# Shaping a nanobody against a CHRD domain-containing protein

The target is a CHRD domain-containing protein from Pseudomonadota, possibly a single domain of it: MQSRAVSHLMTRLVLVGGALFFSITAHAGEADVVAATATKTGENTYRFDVTVAHDDTGWDHYANVWQVIGPDGAIIGERILAHPHVNEQPFTRSLSGVSIPTDITGVTLRAGDLVHEFGGAELYLELPSEVGQTVTVSD

The starting binder is a nanobody of 113 residues: QVQLQESGGGLVQAGGSLRLSCAASGNIFRLNSMGWYRQAPGKEREFVAAINRFGDTEYADSVKGRFTISRDNAKNTVYLQMNSLKPEDTAVYYCASLFNKYWGQGTQVTVSS

A model of the two together, with the target as the first chain:
Amino acid sequence: MQSRAVSHLMTRLVLVGGALFFSITAHAGEADVVAATATKTGENTYRFDVTVAHDDTGWDHYANVWQVIGPDGAIIGERILAHPHVNEQPFTRSLSGVSIPTDITGVTLRAGDLVHEFGGAELYLELPSEVGQTVTVSD
Amino acid sequence: QVQLQESGGGLVQAGGSLRLSCAASGNIFRLNSMGWYRQAPGKEREFVAAINRFGDTEYADSVKGRFTISRDNAKNTVYLQMNSLKPEDTAVYYCASLFNKYWGQGTQVTVSS
């Protein structure tokens, strides 16, 4: 069981008055990738299922994207997370048909939010080598 | 500053079609995901459709098969083709730049029965 945004929520405990200010600024946590699965679906195509944890509070601050990042830092794939998930954390969304050149053997999954962009936990994943195989990593 | 300007809204009978446009200023369009959202009176804003920099699309279940999002990077414009419109599609439609928190001012779509 991975530590999810619950610890970030605990650090947002507020004191009267000034605590509201500290809670807003001090406890706006980053979006974390807590699990990822890659499935090889063709010679150079993959499906990713990525689990994100973030202290979504509403339309002003929610996890809005996760990305597949190559070894040179290039964005290879990108999944839009289109709305807040205040009461459903962690959550998993998929992206299919991701083209990855055959000379790339592993990728990094990262998640972003509207406030911190990409500052949370990332997961590295070695890609499955045969069509139909899956690889799963978790934090 | 990024500006998003929606157009193409209007009154249409059920079963009809409309095409919404969203013109975006600046370099942000090429590097960002763009989306359409809508809000009916007394309801919360809801997701309609999104398109990323790779052309991958996502749709709300309520519009799948009827709406198509597309983008023209040369014109910095995103489109929403709305077919088979229903009265429940009546709302103000907003264009958004999802990574930079920019929203357009909205365009009214009214679908009469």

The site centres on a target strand running from Ile76 to Ile80. It extends to strand residues Asn64, Val65 and Leu95, and to loop residues that include Trp59, Tyr62, Ile75, Ala82, His83 and Leu114. The nanobody lays its second binding loop, CDR2, along the central strand and reaches Asn64 and Val65 with CDR3. Its framework residues Tyr37, Arg45 and Trp103 gather around the target's Trp59.

All structures and effects on binding described here are computed, not measured. Each mutant is built from and compared with the parent, meaning the best design so far. Swaps are always in the binder, and numbering is sequential along each chain instead of following an antibody scheme.

## CDR2, CDR1 and the central strand

The first swap is F54A. In CDR2, the ring of Phe54 lies across the target's Ile75, Ile76, Gly77 and Glu78. The change is predicted to be strongly deleterious, and the model cannot place the mutant with confidence. Glycine has no side chain, so Gly77 probably leaves a flat patch that a ring can cover and alanine's methyl group cannot.

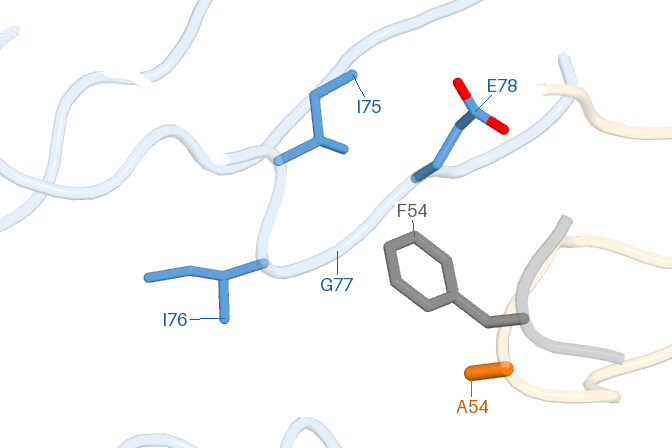
F54A beside the target's Ile75, Ile76, Gly77 and Glu78, with the old side chain in gray, the new one in orange and target residues in blue. Here and below, any dashes link polar atoms that lie close in one sampled model; the discussion ignores those that don't recur across predictions.

I28M+S33V+R53Y+F54N alters both CDR1 and CDR2. Ile28 has no steady contact, while Ser33 hydrogen-bonds to the target's Glu78 and touches Ile80. Arg53 forms a salt bridge with Glu78, and Phe54 covers the strand. This mutant underperforms in silico and has no reliable pose. Every altered residue that met Glu78 changes character, a plausible cause, although the blame cannot be divided.

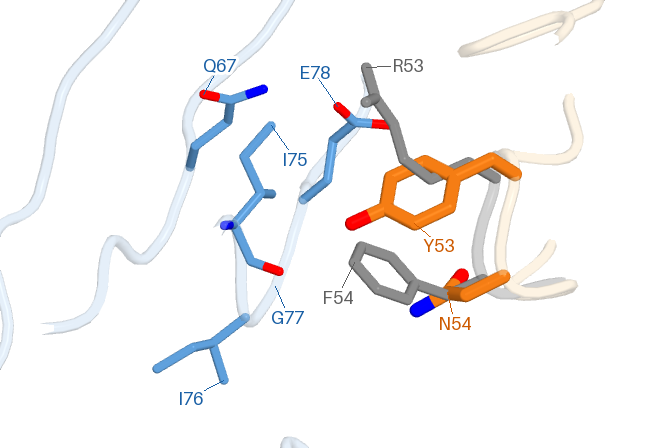
F54N and R53Y, superimposed on the parent's pose, near the target's Gln67 and Ile75 to Glu78.

N32Y replaces a CDR1 asparagine that makes no lasting contact with the target. The swap is predicted to be beneficial, and the mutant becomes the parent. Tyr32 makes no lasting contact either, but in CDR3, Asn100 gains a hydrogen bond to the backbone of the target's Ala82. The effect may be indirect, through the way the loops settle.

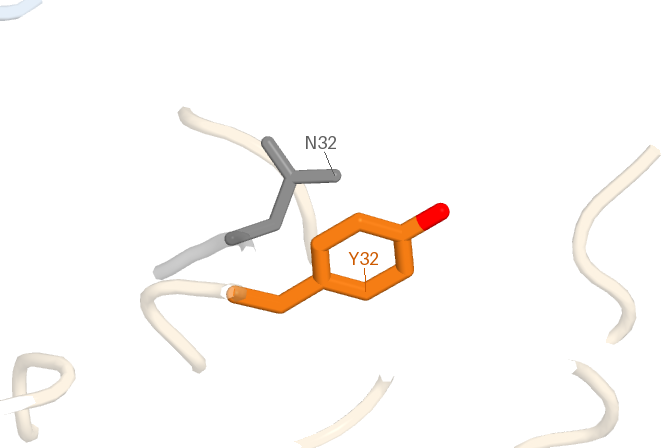
N32Y, with no target residue close enough to be drawn.

S33G+R53Y+E58D+F99V involves all three loops. In the parent, Ser33 rests against the target's Ile80, while Arg53 and Glu58 pair with Glu78 and Arg79, respectively. Phe99 contacts Asn64, Val65 and Glu78, and its backbone hydrogen-bonds to Asn64. By the model, the mutant is far less likely to bind, and its position is uncertain. Losing both a positive charge and an aromatic ring beside Glu78 may be responsible, but no swap is isolated here.

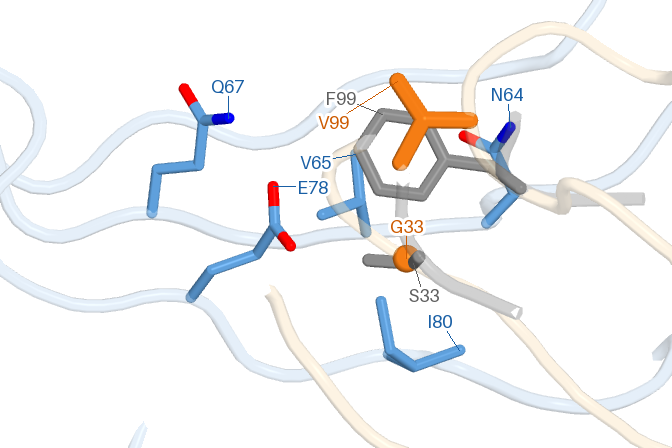
F99V and S33G near the target's Asn64, Val65, Gln67, Glu78 and Ile80.

F29Y adds a hydroxyl to a CDR1 ring that has no steady partner on the target. It is predicted to weaken binding greatly, leaving no dependable pose. The contacts do not explain this result.

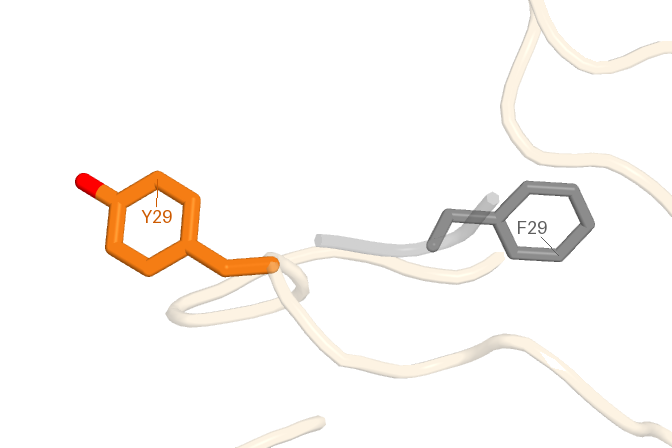
F29Y, superimposed on the parent's pose, with no target residue near enough to show.

F54N, now made alone, puts a small polar amide in place of the ring spanning the target's Ile75 to Glu78. The swap is predicted to be highly damaging, and no convincing complex emerges. Like alanine, asparagine probably offers too little nonpolar surface to cover this patch.

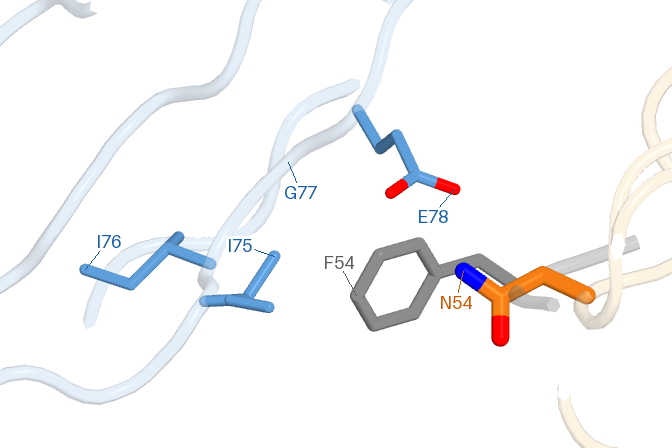
F54N against the target's Ile75, Ile76, Gly77 and Glu78.

## Around Ile80 and the CDR3 contact

F29Y+S33G+A50T+D56N pairs two earlier swaps with two more in CDR2. Phe29 has no steady contact, Ser33 touches the target's Ile80, Ala50 only grazes Ile80, and Asp56 only grazes Leu95. The combination outperforms the parent in silico, and all four swaps are carried forward.

Thr50 now sits against Ile80 and Asn56 against Leu95. Gly33 just brushes Glu78 and Ile80, and Tyr29 stays out of contact. The binder's Asn52 and Arg53 also settle against Glu78, and Glu58 against Arg79. Threonine's extra bulk and the loss of a charge beside a leucine could both seat CDR2 more closely, though neither is tested alone. F29Y, so costly by itself, shows that a swap's effect can depend on its company.

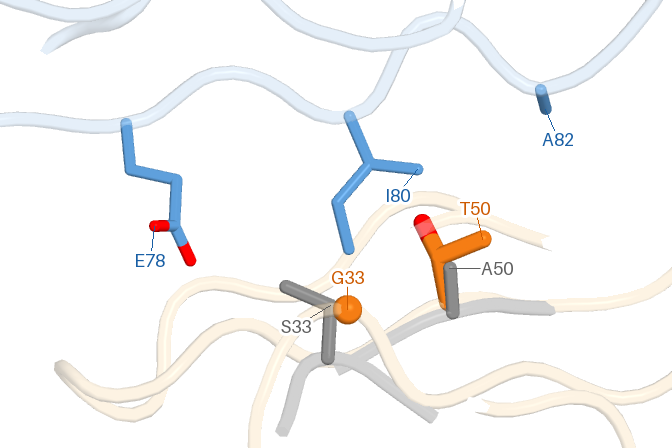
S33G and A50T near the target's Glu78, Ile80 and Ala82.

I51T changes a CDR2 residue that has only glancing contact with the target's Ile80. The swap is predicted to be deleterious. Thr51 keeps the same faint contact, so the interface offers no explanation.

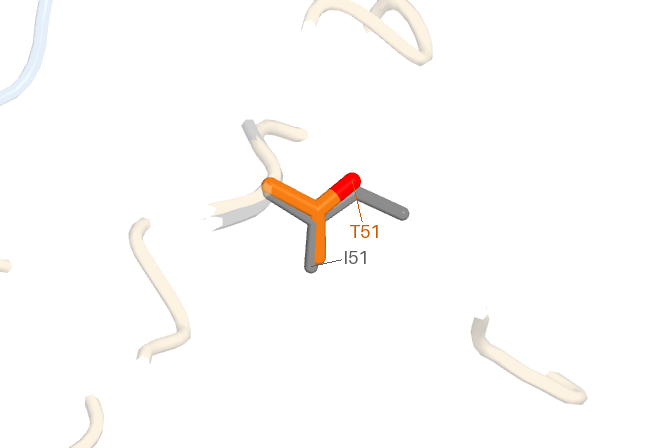
I51T, with no target residue within drawing range.

In G33Y+N56V+L98E+F99I, the outgoing Gly33 skims the target's Glu78 and Ile80, Asn56 lies against Leu95, and Leu98 skims Asn64. Phe99 contacts Asn64, Val65, Glu78 and Ile80, with its backbone bond to Asn64. This mutant underperforms badly in silico and cannot be positioned reliably. Tyrosine might crowd the space at position 33, and isoleucine might fill the site at 99 poorly, but these possibilities cannot be separated from the other swaps.

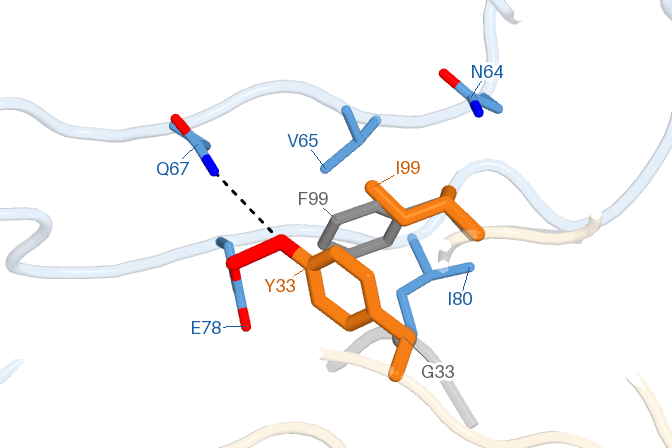
F99I and G33Y near the target's Asn64, Val65, Gln67, Glu78 and Ile80.

I51T+L98G+F99Y+N100A mainly remodels CDR3. Ile51 and Leu98 make marginal contact with the target's Ile80 and Asn64, respectively. Phe99 bridges from Asn64 and Val65 to Glu78 and Ile80, and Asn100 hydrogen-bonds to Tyr62 and the backbone of Ala82. The set is predicted to strengthen binding, and it becomes the parent.

Tyr99 keeps the phenylalanine's contacts and adds a hydrogen bond to Glu78. Thr51 and Gly98 remain marginal, while Ala100 gives up the asparagine's bonds and merely brushes Tyr62 and Leu114. Elsewhere, the binder's Phe47 reaches His83, Tyr37 loses Ala82, and Arg53 lies less closely against Glu78 while keeping its salt bridge. A hydroxyl added to a well-seated ring is an attractive explanation, but the credit belongs to the set, which includes the previously unfavorable I51T.

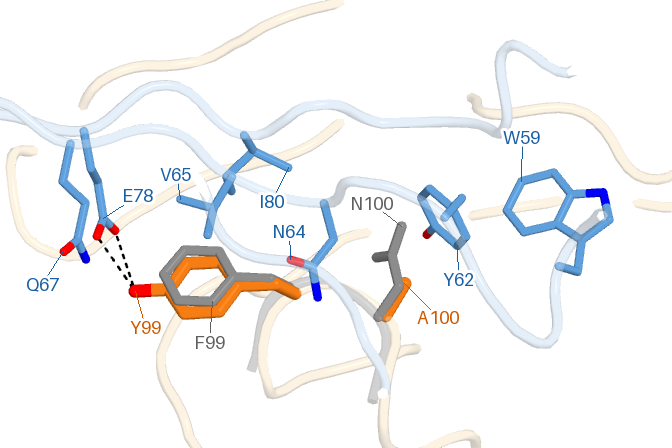
F99Y and N100A among the target's Trp59, Tyr62, Asn64, Val65, Glu78 and Ile80.

## The residues around Glu78

R53F exchanges the arginine paired with the target's Glu78 for an uncharged ring. By the model, the mutant is less likely to bind. Phe53 finds no steady contact, which suggests that this position contributes through charge pairing that bulk cannot replace.

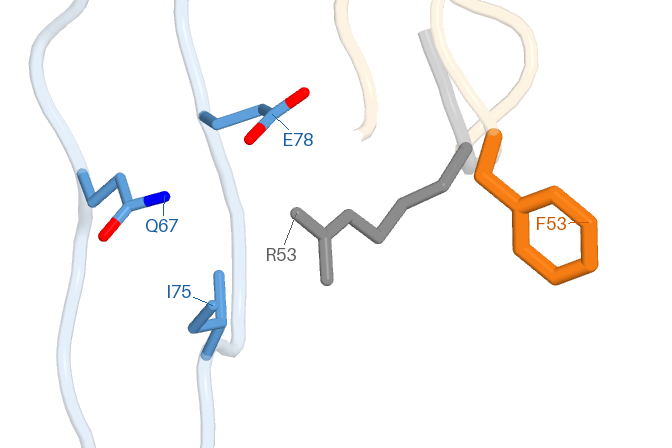
R53F near the target's Gln67, Ile75 and Glu78.

R53K+F54L+Y99D+A100F changes the Arg53 salt bridge, the Phe54 ring over the strand, and Tyr99, which spans the target's Asn64, Val65, Glu78 and Ile80. It also enlarges Ala100, which lightly touches Tyr62 and Leu114. The combination is predicted to be severely damaging, with no trustworthy pose. Lysine preserves the charge at 53, but the rings at 54 and 99 are gone, and Asp99 would put a negative charge near Glu78. Any of the swaps could contribute.

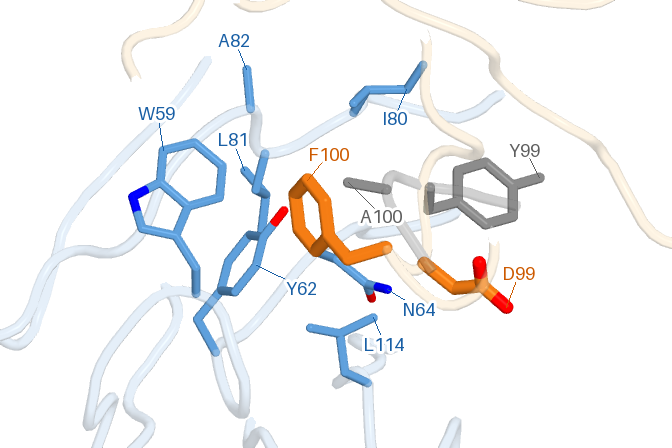
Y99D and A100F, superimposed on the parent's pose, near the target's Trp59, Tyr62, Asn64, Ile80, Ala82 and Leu114.

N52L replaces a CDR2 asparagine that hydrogen-bonds to the backbone of the target's Glu78 and lies against Glu78 and Ile80. The swap is predicted to weaken binding sharply, and the model finds no settled arrangement. Leucine is similar in size, but its side chain cannot hydrogen-bond, so it probably leaves the strand's backbone without a partner.

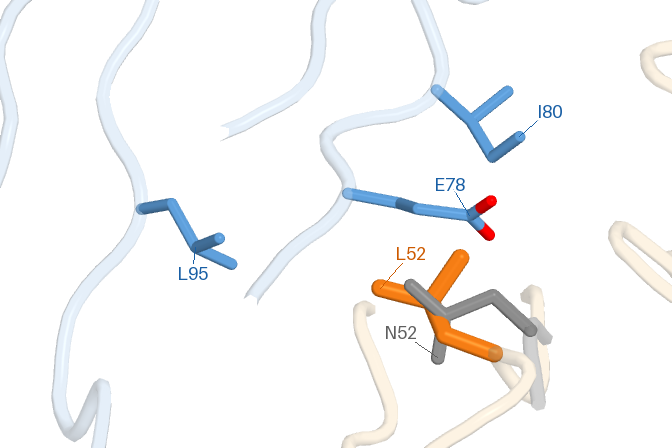
N52L beside the target's Glu78, Ile80 and Leu95.

F54L keeps a hydrophobic side chain where the ring covers the target's Ile75 to Glu78. The mutant underperforms by a wide margin in silico. Leu54 reaches only Gly77, and the neighboring Arg53 loses its salt bridge to Glu78. Hydrophobicity alone appears insufficient, and the broad, flat ring may also help hold Arg53 in place.

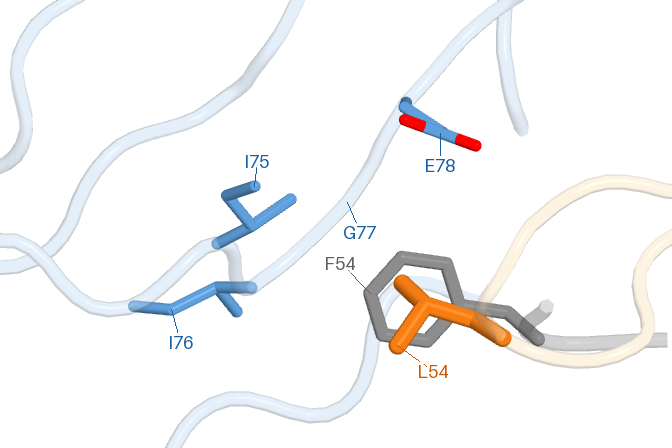
F54L over the target's Ile75, Ile76, Gly77 and Glu78.

## The CDR1 periphery and the flanks of CDR2

R30D reverses the charge of a CDR1 residue that has no steady contact with the target. The swap is predicted to be advantageous and passes into the parent. Asp30 also lacks a steady contact, and the binder's Lys101 loses its contact with the target's Leu114. Nothing in these contacts accounts for the gain.

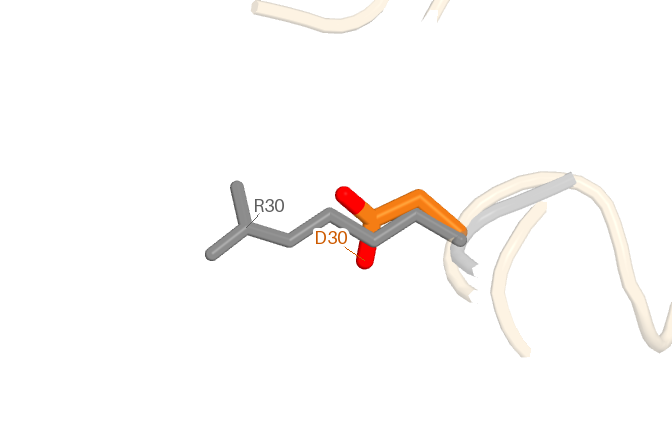
R30D, with no target residue close enough to appear.

F54I tries a side chain branched close to the backbone in place of the ring over the target's Ile75 to Glu78. By the model, this mutant is much less likely to bind. Ile54, like leucine, touches only Gly77. The binder's Arg53 now meets Ile75 and makes a backbone hydrogen bond with Glu78, but again loses its salt bridge. Alanine, asparagine, leucine and isoleucine all fall far short, which points to a need for the ring's shape.

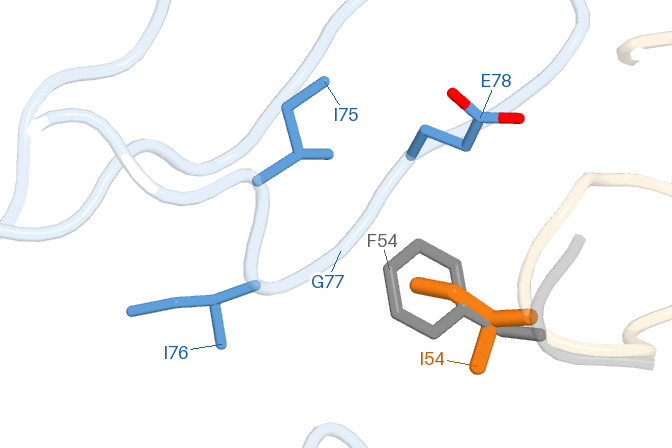
F54I over the target's Ile75, Ile76, Gly77 and Glu78.

E58D shortens the acidic side chain that lies along the target's Arg79 and forms a salt bridge with it. The swap is predicted to be neutral, and the parent keeps Glu58. Asp58 retains the salt bridge without the close packing, so charge seems to matter more here than length.

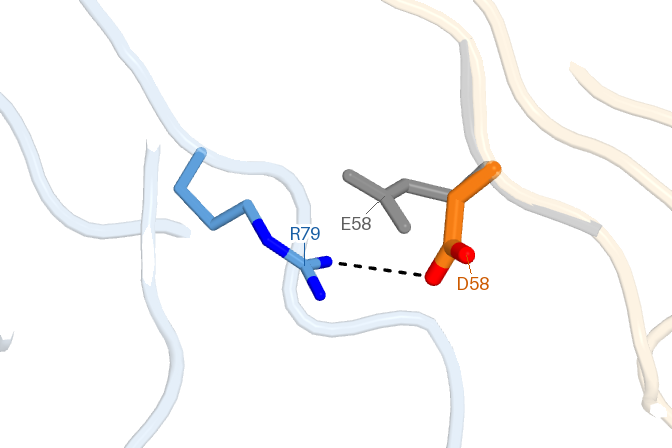
E58D facing the target's Arg79.

## The assembled interface

The best design carries F29Y+R30D+N32Y+S33G+A50T+I51T+D56N+L98G+F99Y+N100A. By the model, it is far more likely to bind than the starting nanobody, and its interface is confidently predicted.

Its sequence is: QVQLQESGGGLVQAGGSLRLSCAASGNIYDLYGMGWYRQAPGKEREFVATTNRFGNTEYADSVKGRFTISRDNAKNTVYLQMNSLKPEDTAVYYCASGYAKYWGQGTQVTVSS

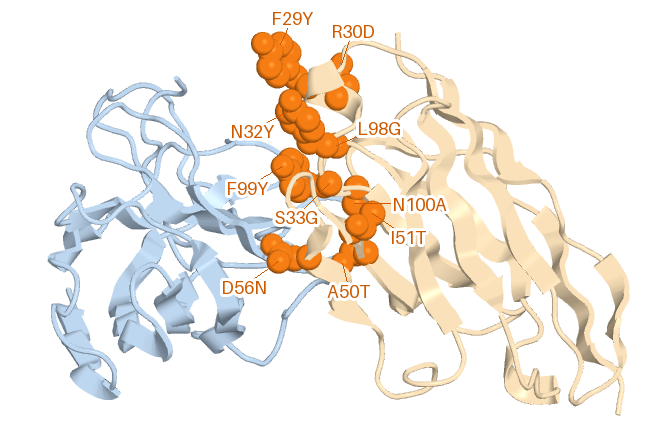
The whole final complex, with the target in pale blue, the binder in pale orange and side chains that differ from the start as orange spheres.

The predictions favor a binder organized around the target's Glu78 and its strand. Position 54 needs a broad ring, phenylalanine among those tried, over Ile75 to Glu78. Position 52 favors asparagine bonded to the Glu78 backbone, and position 53 favors arginine paired with its carboxylate. Either acidic residue at 58 can meet Arg79.

With less certainty, because they arrive in combinations, the predictions also favor Tyr99 reaching from Asn64 to Glu78, Thr50 against Ile80, an uncharged Asn56 beside Leu95, and a small residue at 33. The framework's Tyr37, Arg45 and Trp103 surround the target's Trp59, and Phe47 meets Ala82 and His83, though none of these is varied. Tyr32 and Asp30 help in silico without steady target contacts.

The swaps to avoid, by the model, are small or aliphatic residues at 54, leucine at 52 and loss of the positive charge at 53. Removing the ring at 99 also looks risky, since every mutant that does so fares far worse, although always alongside other swaps.